Substitutions in an antibody Fv against IscR

Target, the HTH-type transcriptional regulator IscR: MLISTKGRYALRVMIDLAEHQADGFIPLRTIAQRQGISEKYLESIIKLLVKAKLLAGLRGKGGGYRLTMAPEQYTVGSILRLTEDSMAPVSCLEPGAEVCSRSGECRTLALWRGLDKVISDYLNGVTLADLMHTDPEGFDYVI

Starting Fv, with heavy (HC) and light (LC) chains each numbered sequentially: VH: EVQLVESGGGLVQPGGSLRLSCAASGYTSLLPLQHWVRQAPGKGLEWVARVNTDSGSISYNQKFKGRFTLSVDNSKNTAYLQMNSLRAEDTAVYYCARQRPTWWGQGTLVTVSS VL: DIQMTQSPSSLSASVGDRVTITCRSSQSVLTLVGRNSLHWYQQKPGKAPKLLIYTASRLGSGVPSRFSGSGSGTDFTLTISSLQPEDFATYFCSQSLLYPVTFGQGTKVEIK

Predicted starting complex, target first:
């Protein structure tokens, strides 16, 4: 199993938008500058996230992108399910894998199924809010 | 937005069986960890089981020794708790809940009495 | 299993009082991502639990700012800065780091 650059960058984009949620819609260029991601590559990631309704876009001046839900309502597992072709630890557990005639003979298959469950449970137990440094519901008070 | 509705509670005799349902709505496909938690009258909260609705992975409280079985029908966004060999001490309000738990249903009462 | 111990088991206080409830876990509930998997719930009679504080210190949705949480590792505190009549309830701490998920026995808060 290998998490792609697309997956890692999608998480960084989602965290950035969560940490700046109070700023409203955030222009693509601003996200790209903060995250050090090319605008063209970022656009491809954001299109995927908007299509899946994890982000909302607003066109025109003053527009940009924002989260559609509270940061606590997104899990890392759910975000990576959009960006990764497979989260399986070995190829025989990948979606659409052929039914292996040797599955009953594979002495390690139960081991890999156990690892797959551990990975899924871990990633689905981590929320976007867990990865934020700032309070999901507000700004720091400087009074 | 995230809503959880339990059903299937009622009165059952000791040794009997009952199946509880938890219907979920409001972006729950993004929140795959669904729990059952119970509370006996006047008592604290006790975790029963959890399913990962994405992977099908289940974890049970060993206290129940296989008497309770959790299953999921993702086409209906519904989880089920099958309770067998019920005892008087299983009398409780049964809640379904999501994630930490973060969101809770209103509960369904199970009464085990002769 | 991780045991959760709350103190006190009950208390009485006047409206406007500062109330403090403590929770101790039998082992650290700190996750690998640096959050304490320790949560606080409010439960009113006949109602489901409501999340007040998650990950030790973060306010749940719609929770008044008079509620706050603090602590790390094994020792945690829920504070109500100015007790209101609607805060009559039982409060539970919980850990969700390891299964089984476990809860404190609860603290009943009564308002004089």
């Amino acid at each position: 199993m290998l998490i792609s650059t697309k997956g890692r960058y999608a998480l960084r984009v989602m965290i950035d938008l969560a940490e700046h949620q109070a700023d409203g819609f955030i222009p693509l260029r601003t996200i790209a500058q903060r995250q050090g991601i090319s605008e063209k590559y970022l656009e491809s990631i954001i299109k995927l996230l908007v299509k899946a309704k994890l982000l909302a876009g607003l066109r025109g001046k003053g527009g940009g992108y924002r989260l559609t839900m509270a940061p606590e309502q997104y899990t890392v597992g759910s975000i990576l399910r959009l960006t990764e072709d497979s989260m399986a630890p070995v190829s025989c557990l990948e979606p659409g894998a052929e039914v292996c005639s040797r599955s009953g003979e594979c002495r390690t298959l139960a081991l890999w199924r156990g690892l797959d469950k551990v990975i899924s449970d871990y990633l689905n137990g981590v929320t976007l809010a867990d990865l934020m440094h700032t309070d999901p519901e507000g700004f720091d008070y400087v009074i | 937005e995230v809503q959880l509705v339990e059903s299937g509670g009622g009165l059952v005799q000791p040794g009997g069986s009952l199946r509880l349902s938890c219907a979920a709505s409001g972006y729950t496909s993004l929140l795959p960890l669904q729990h059952w938690v119970r509370q006996a009258p006047g008592k604290g909260l006790e975790w029963v089981a959890r399913v990962n609705t994405d992977s099908g992975s289940i974890s049970y409280n060993q206290k129940f020794k296989g008497r309770f079985t959790l299953s999921v029908d993702n086409s209906k966004n519904t989880a089920y708790l099958q309770m067998n060999s019920l005892r008087a001490e299983d009398t409780a309000v049964y809640y379904c809940a999501r994630q930490r738990p973060t969101w809770w249903g209103q509960g369904t009462l199970v009464t085990v009495s002769s | 299993d991780i045991q959760m111990t709350q103190s006190p088991s009950s208390l009485s206080a006047s409206v406007g009082d500062r109330v403090t409830i403590t929770c101790r876990s039998s082992q650290s509930v700190l996750t690998l991502v640096g959050r304490n998997s320790l949560h606080w719930y409010q439960q009113k009679p006949g109602k489901a639990p409501k999340l007040l504080i998650y990950t030790a210190s973060r306010l749940g949705s719609g929770v008044p700012s008079r509620f706050s949480g603090s602590g790390s590792g094994t020792d945690f505190t829920l504070t109500i800065s100015s007790l209101q009549p609607e805060d009559f309830a039982t409060y539970f701490c919980s850990q969700s780091l390891l299964y089984p998920v476990t809860f404190g026995q609860g603290t009943k808060v009564e308002i004089k």

All structures and outcomes here are model predictions, and none was checked by experiment.

Mutant 1. HC L30D + LC R35K ranked far worse than the starting baseline and gave no reliable complex. HC L30, in CDR-H1, had rested against target L54, M69 and S78, while LC R35, in CDR-L1, hydrogen-bonded to the target backbone at D130 and M132. Aspartate probably suited the largely nonpolar patch poorly, and lysine kept the charge but lacked arginine's spread of hydrogen-bond donors.

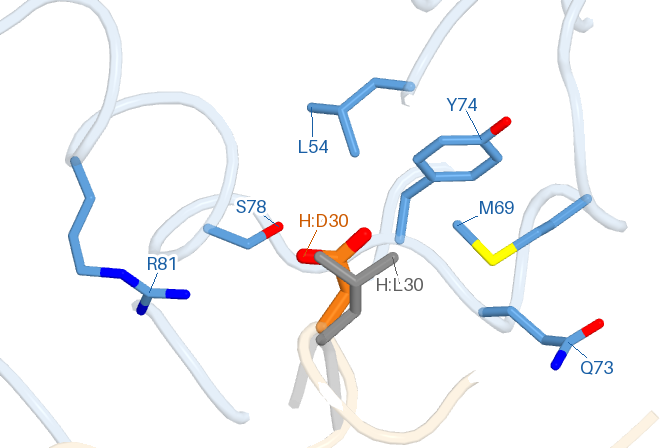
HC L30D near target L54, M69 and S78, with the old side chain gray, the new one orange and target residues blue. These views use one predicted model apiece and draw its polar contacts as dashes; some don't hold up in repeat predictions, and the text doesn't count them.

Mutant 2. HC S29G + LC N36Y had higher predicted affinity and became the baseline. HC position 29 gave up a backbone hydrogen bond to target R81, and LC position 36 made no lasting target contact before or after. HC N52 gained a hydrogen bond to target N124, but the contacts did not clearly explain the improvement.

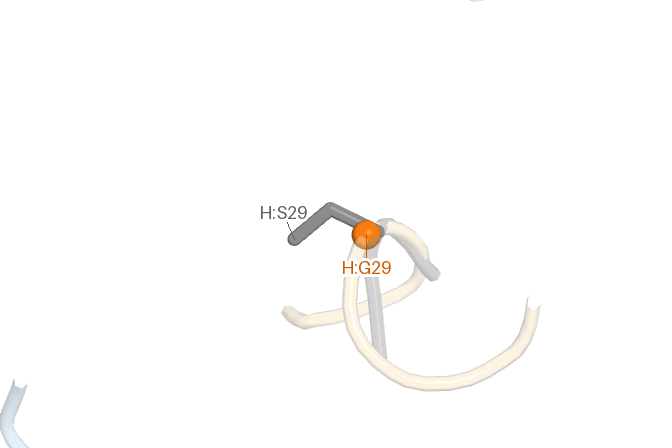
HC S29G, with no target residue near enough to draw.

Mutant 3. HC L31Y + HC W103S was predicted to bind much worse than the baseline and was dropped. HC L31 had lain against target Q73, and HC W103, in CDR-H3, against E72 and Q73. No dependable pose emerged. Serine removed a broad aromatic surface, and tyrosine may have crowded the same site.

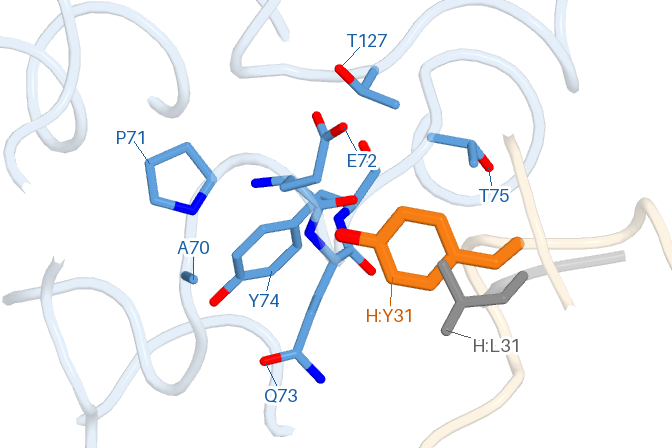
HC L31Y laid onto the earlier design's pose, near target E72, Q73 and Y74.

Mutant 4. HC R50N + LC S61G ranked far below the baseline, which was kept. The short, neutral asparagine lost the CDR-H2 salt bridge from HC R50 to target D121. Nearby hydrogen bonds also went, from HC S57 to D121 and from HC N52 and D54 to N124, although HC S57 and S59 gained bonds to target K117. LC position 61 had no stable target contact in either form, making the arginine's loss the likelier cause.

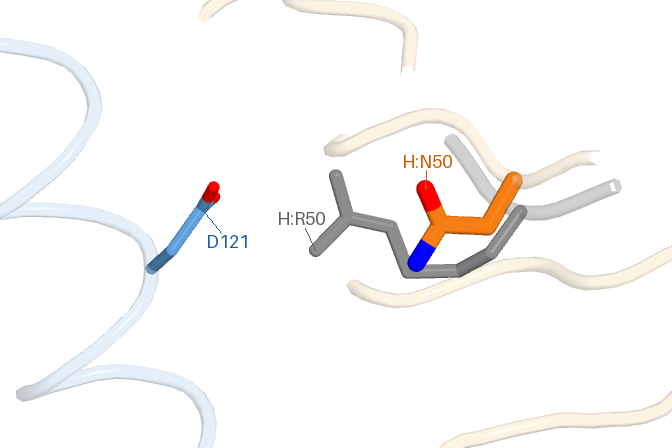
HC R50N beside target D121.

Mutant 5. HC D54Y + LC Y54L was expected to reduce affinity sharply and was discarded. HC D54 had formed a salt bridge with target R81 and a hydrogen bond with N124, and the framework residue LC Y54 had leaned on target E72. The complex could not be modelled reliably, plausibly because both the charge pairing and the ring over E72 were gone.

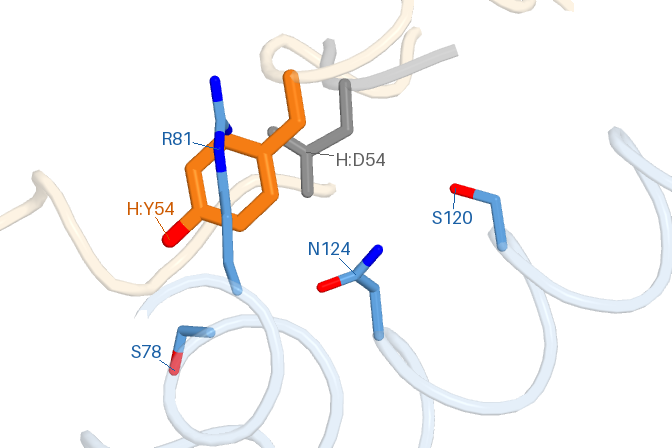
HC D54Y near target R81, S120 and N124.

Mutant 6. HC S57H + HC W103H was far inferior by the score, so the baseline stood. HC H57 stayed against target K117 but hydrogen-bonded to D116 instead of D121. HC H103 only grazed target Q73, where tryptophan had covered both E72 and Q73. The pose shifted, and HC L30 lost its contacts with target T75 and S78, suggesting that the substitutions disturbed the fit well beyond their own sites.

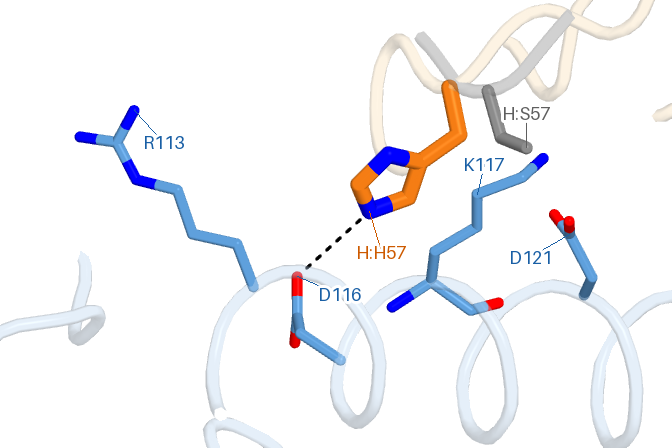
HC S57H near target D116, K117 and D121.

Mutant 7. HC L30F + LC L32M had much lower predicted affinity and was set aside. Phenylalanine lay against target S78 and R81, giving up leucine's contacts with L54 and M69 and its backbone bond to T75. HC N52 lost its bond to target N124, and HC D54 its close packing with R81. LC position 32 merely brushed target Y122 either way, so the likelier problem was a rigid ring that did not fit where leucine had.

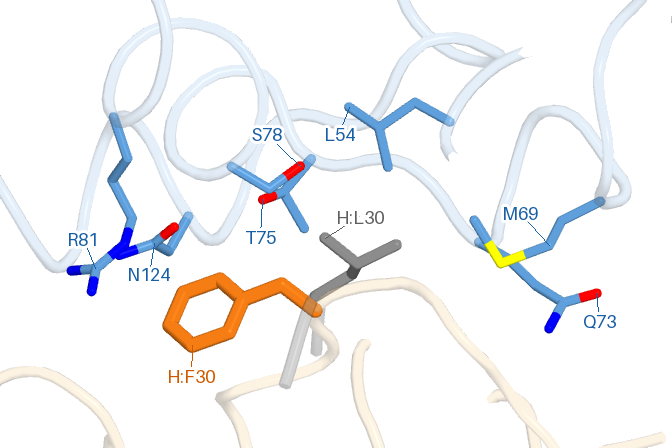
HC L30F among target L54, M69, T75, S78 and R81.

Mutant 8. LC R35L + LC Y54A ranked far worse, without a trustworthy pose, and was not retained. Leucine's side chain could not supply arginine's hydrogen bonds to the target backbone at D130 and M132, and alanine removed the ring that had met target E72. Either loss could have mattered.

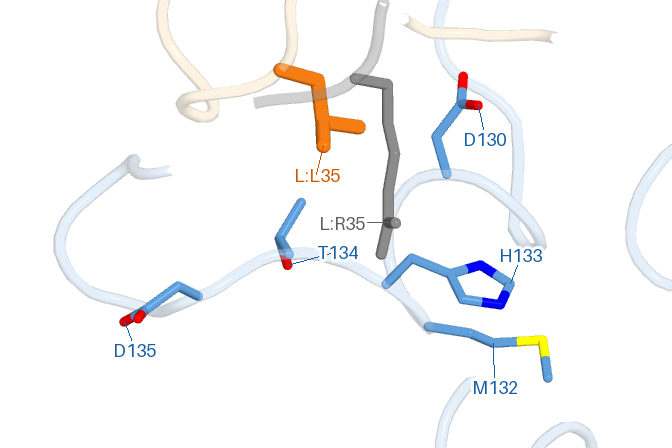
LC R35L near target D130, M132 and H133.

Mutant 9. LC Y54W + LC R58N was predicted to bind far worse, leaving the baseline unchanged. LC R58, in CDR-L2, had hydrogen-bonded to the target backbone at A129, M132 and T134, touched P136 and formed a salt bridge with D135. No convincing complex was found. Asparagine probably lacked the reach and charge for this role, while tryptophan may have fitted poorly beside target E72.

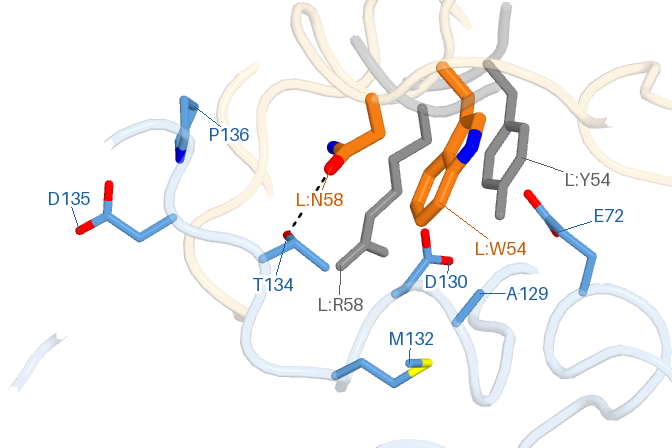
LC Y54W + LC R58N near target E72, A129, M132, T134, D135 and P136.

Mutant 10. HC R50S + HC D54W was expected to reduce affinity greatly and was rejected. The pair removed the charges that had formed salt bridges with target D121 and R81, respectively, and the binding pose became uncertain. Together with mutants 4 and 5, this suggested that the site rewarded complementary charge more than aromatic bulk.

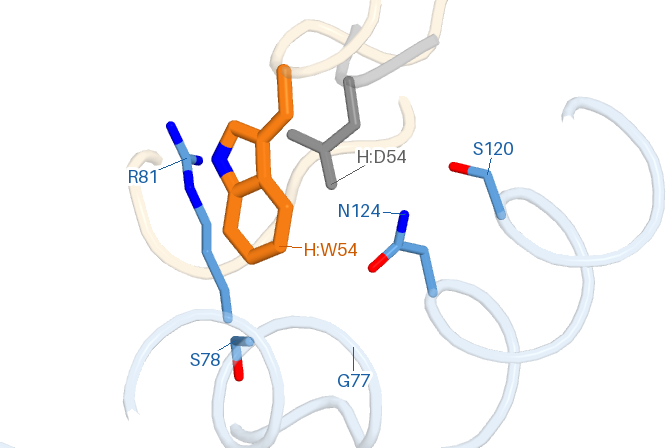
HC D54W near target R81, S120 and N124.

Mutant 11. HC P32A + HC R100Y ranked much worse and was not carried forward. HC P32 had sat against target N124, and HC R100, in CDR-H3, had formed salt bridges with target E72 and D130 and a hydrogen bond with T127. The prediction gave no firm placement. Tyrosine could not balance those acidic residues, and losing proline may have loosened CDR-H1.

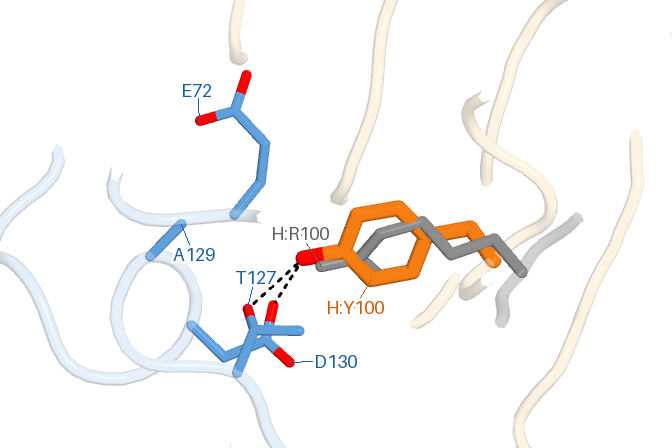
HC R100Y near target E72, T127 and D130.

Mutant 12. HC G29W + HC L33F was expected to enhance affinity and replaced the baseline. Tryptophan reached target L54, where glycine had made no lasting contact. Phenylalanine extended leucine's contact with target N124 to D121 and G125. HC D54 gained a hydrogen bond to target S120 and LC V33 a contact with V126, while HC N52 lost its bond to N124. The rings probably helped by covering more surface, though their contributions could not be separated.

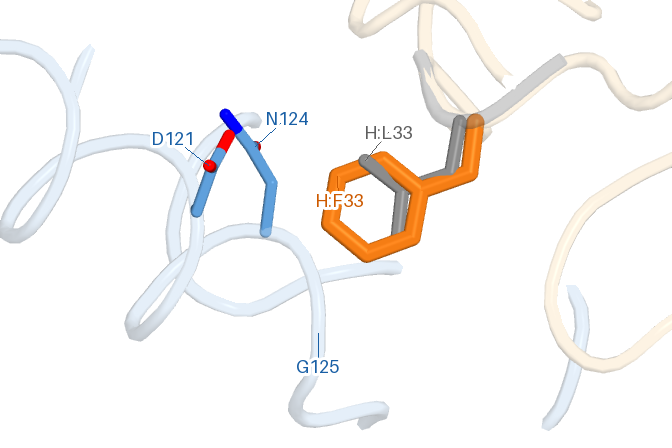
HC L33F near target D121, N124 and G125.

Mutant 13. HC T53S + LC V33I was superior by the score and became the baseline. HC position 53 had no persistent target contact before or after. The slightly larger LC I33 stayed on target V126 and exchanged L131 for D130. HC L30 gained a backbone bond to target S78, HC N52 regained N124 and LC R58 settled against P136, while HC D54 lost its bond to S120. The benefit may have come from these small, distributed adjustments.

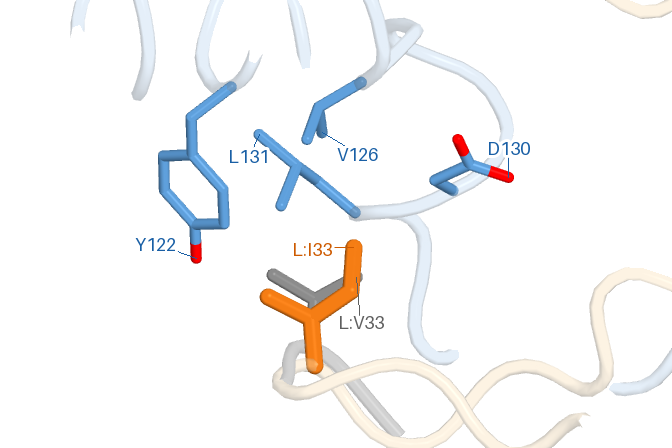
LC V33I near target V126, D130 and L131.

Mutant 14. HC L30Q + HC F33T had far lower predicted affinity, gave no reliable complex and was dropped. Glutamine put a polar amide where leucine had met target L54 and M69, and threonine removed the ring lying across target D121, N124 and G125. Both substitutions probably sacrificed useful nonpolar packing.

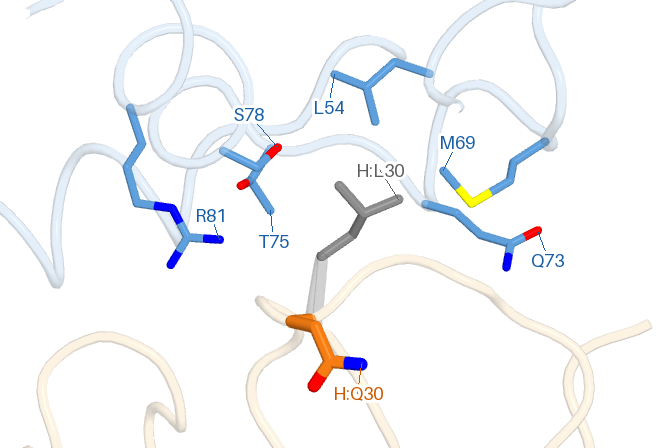
HC L30Q near target L54, M69, T75 and S78.

Mutant 13 was the best overall, ranking far better than the start with a confidently predicted interface. It carried HC S29W + HC L33F + HC T53S + LC V33I + LC N36Y.

Final Fv: VH: EVQLVESGGGLVQPGGSLRLSCAASGYTWLLPFQHWVRQAPGKGLEWVARVNSDSGSISYNQKFKGRFTLSVDNSKNTAYLQMNSLRAEDTAVYYCARQRPTWWGQGTLVTVSS VL: DIQMTQSPSSLSASVGDRVTITCRSSQSVLTLIGRYSLHWYQQKPGKAPKLLIYTASRLGSGVPSRFSGSGSGTDFTLTISSLQPEDFATYFCSQSLLYPVTFGQGTKVEIK

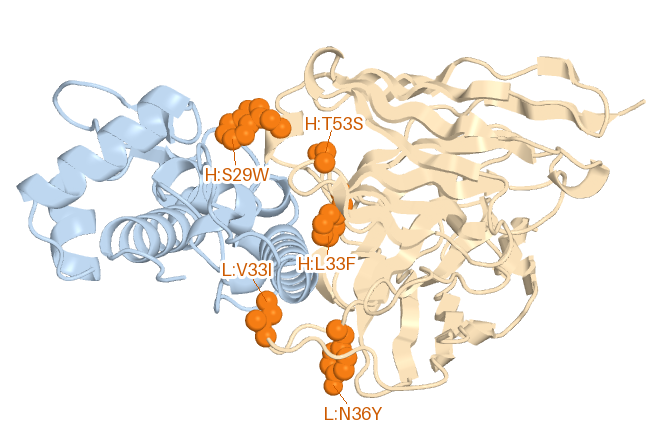
The final complex, with the target pale blue, the binder pale orange and side chains differing from the start as orange spheres.

Because substitutions came in pairs, the preferences at single positions remained inferences. The predictions favored complementary charges: HC R50 for target D121, HC D54 for R81, and HC R100 for E72 and D130. They also favored long arginine side chains at LC 35 and 58 to bond with the target backbone between A129 and T134, and the small HC S57 beside target D121.

For packing, they favored leucine at HC 30 against target L54 and M69, with tryptophan at HC 29 alongside. Phenylalanine at HC 33 suited the surface around target N124, isoleucine at LC 33 suited V126, and HC W103 and LC Y54 supplied rings over E72. The predictions argued against neutralizing the salt bridges, shortening the arginines, shrinking those rings, or making HC 30 polar, charged or aromatic.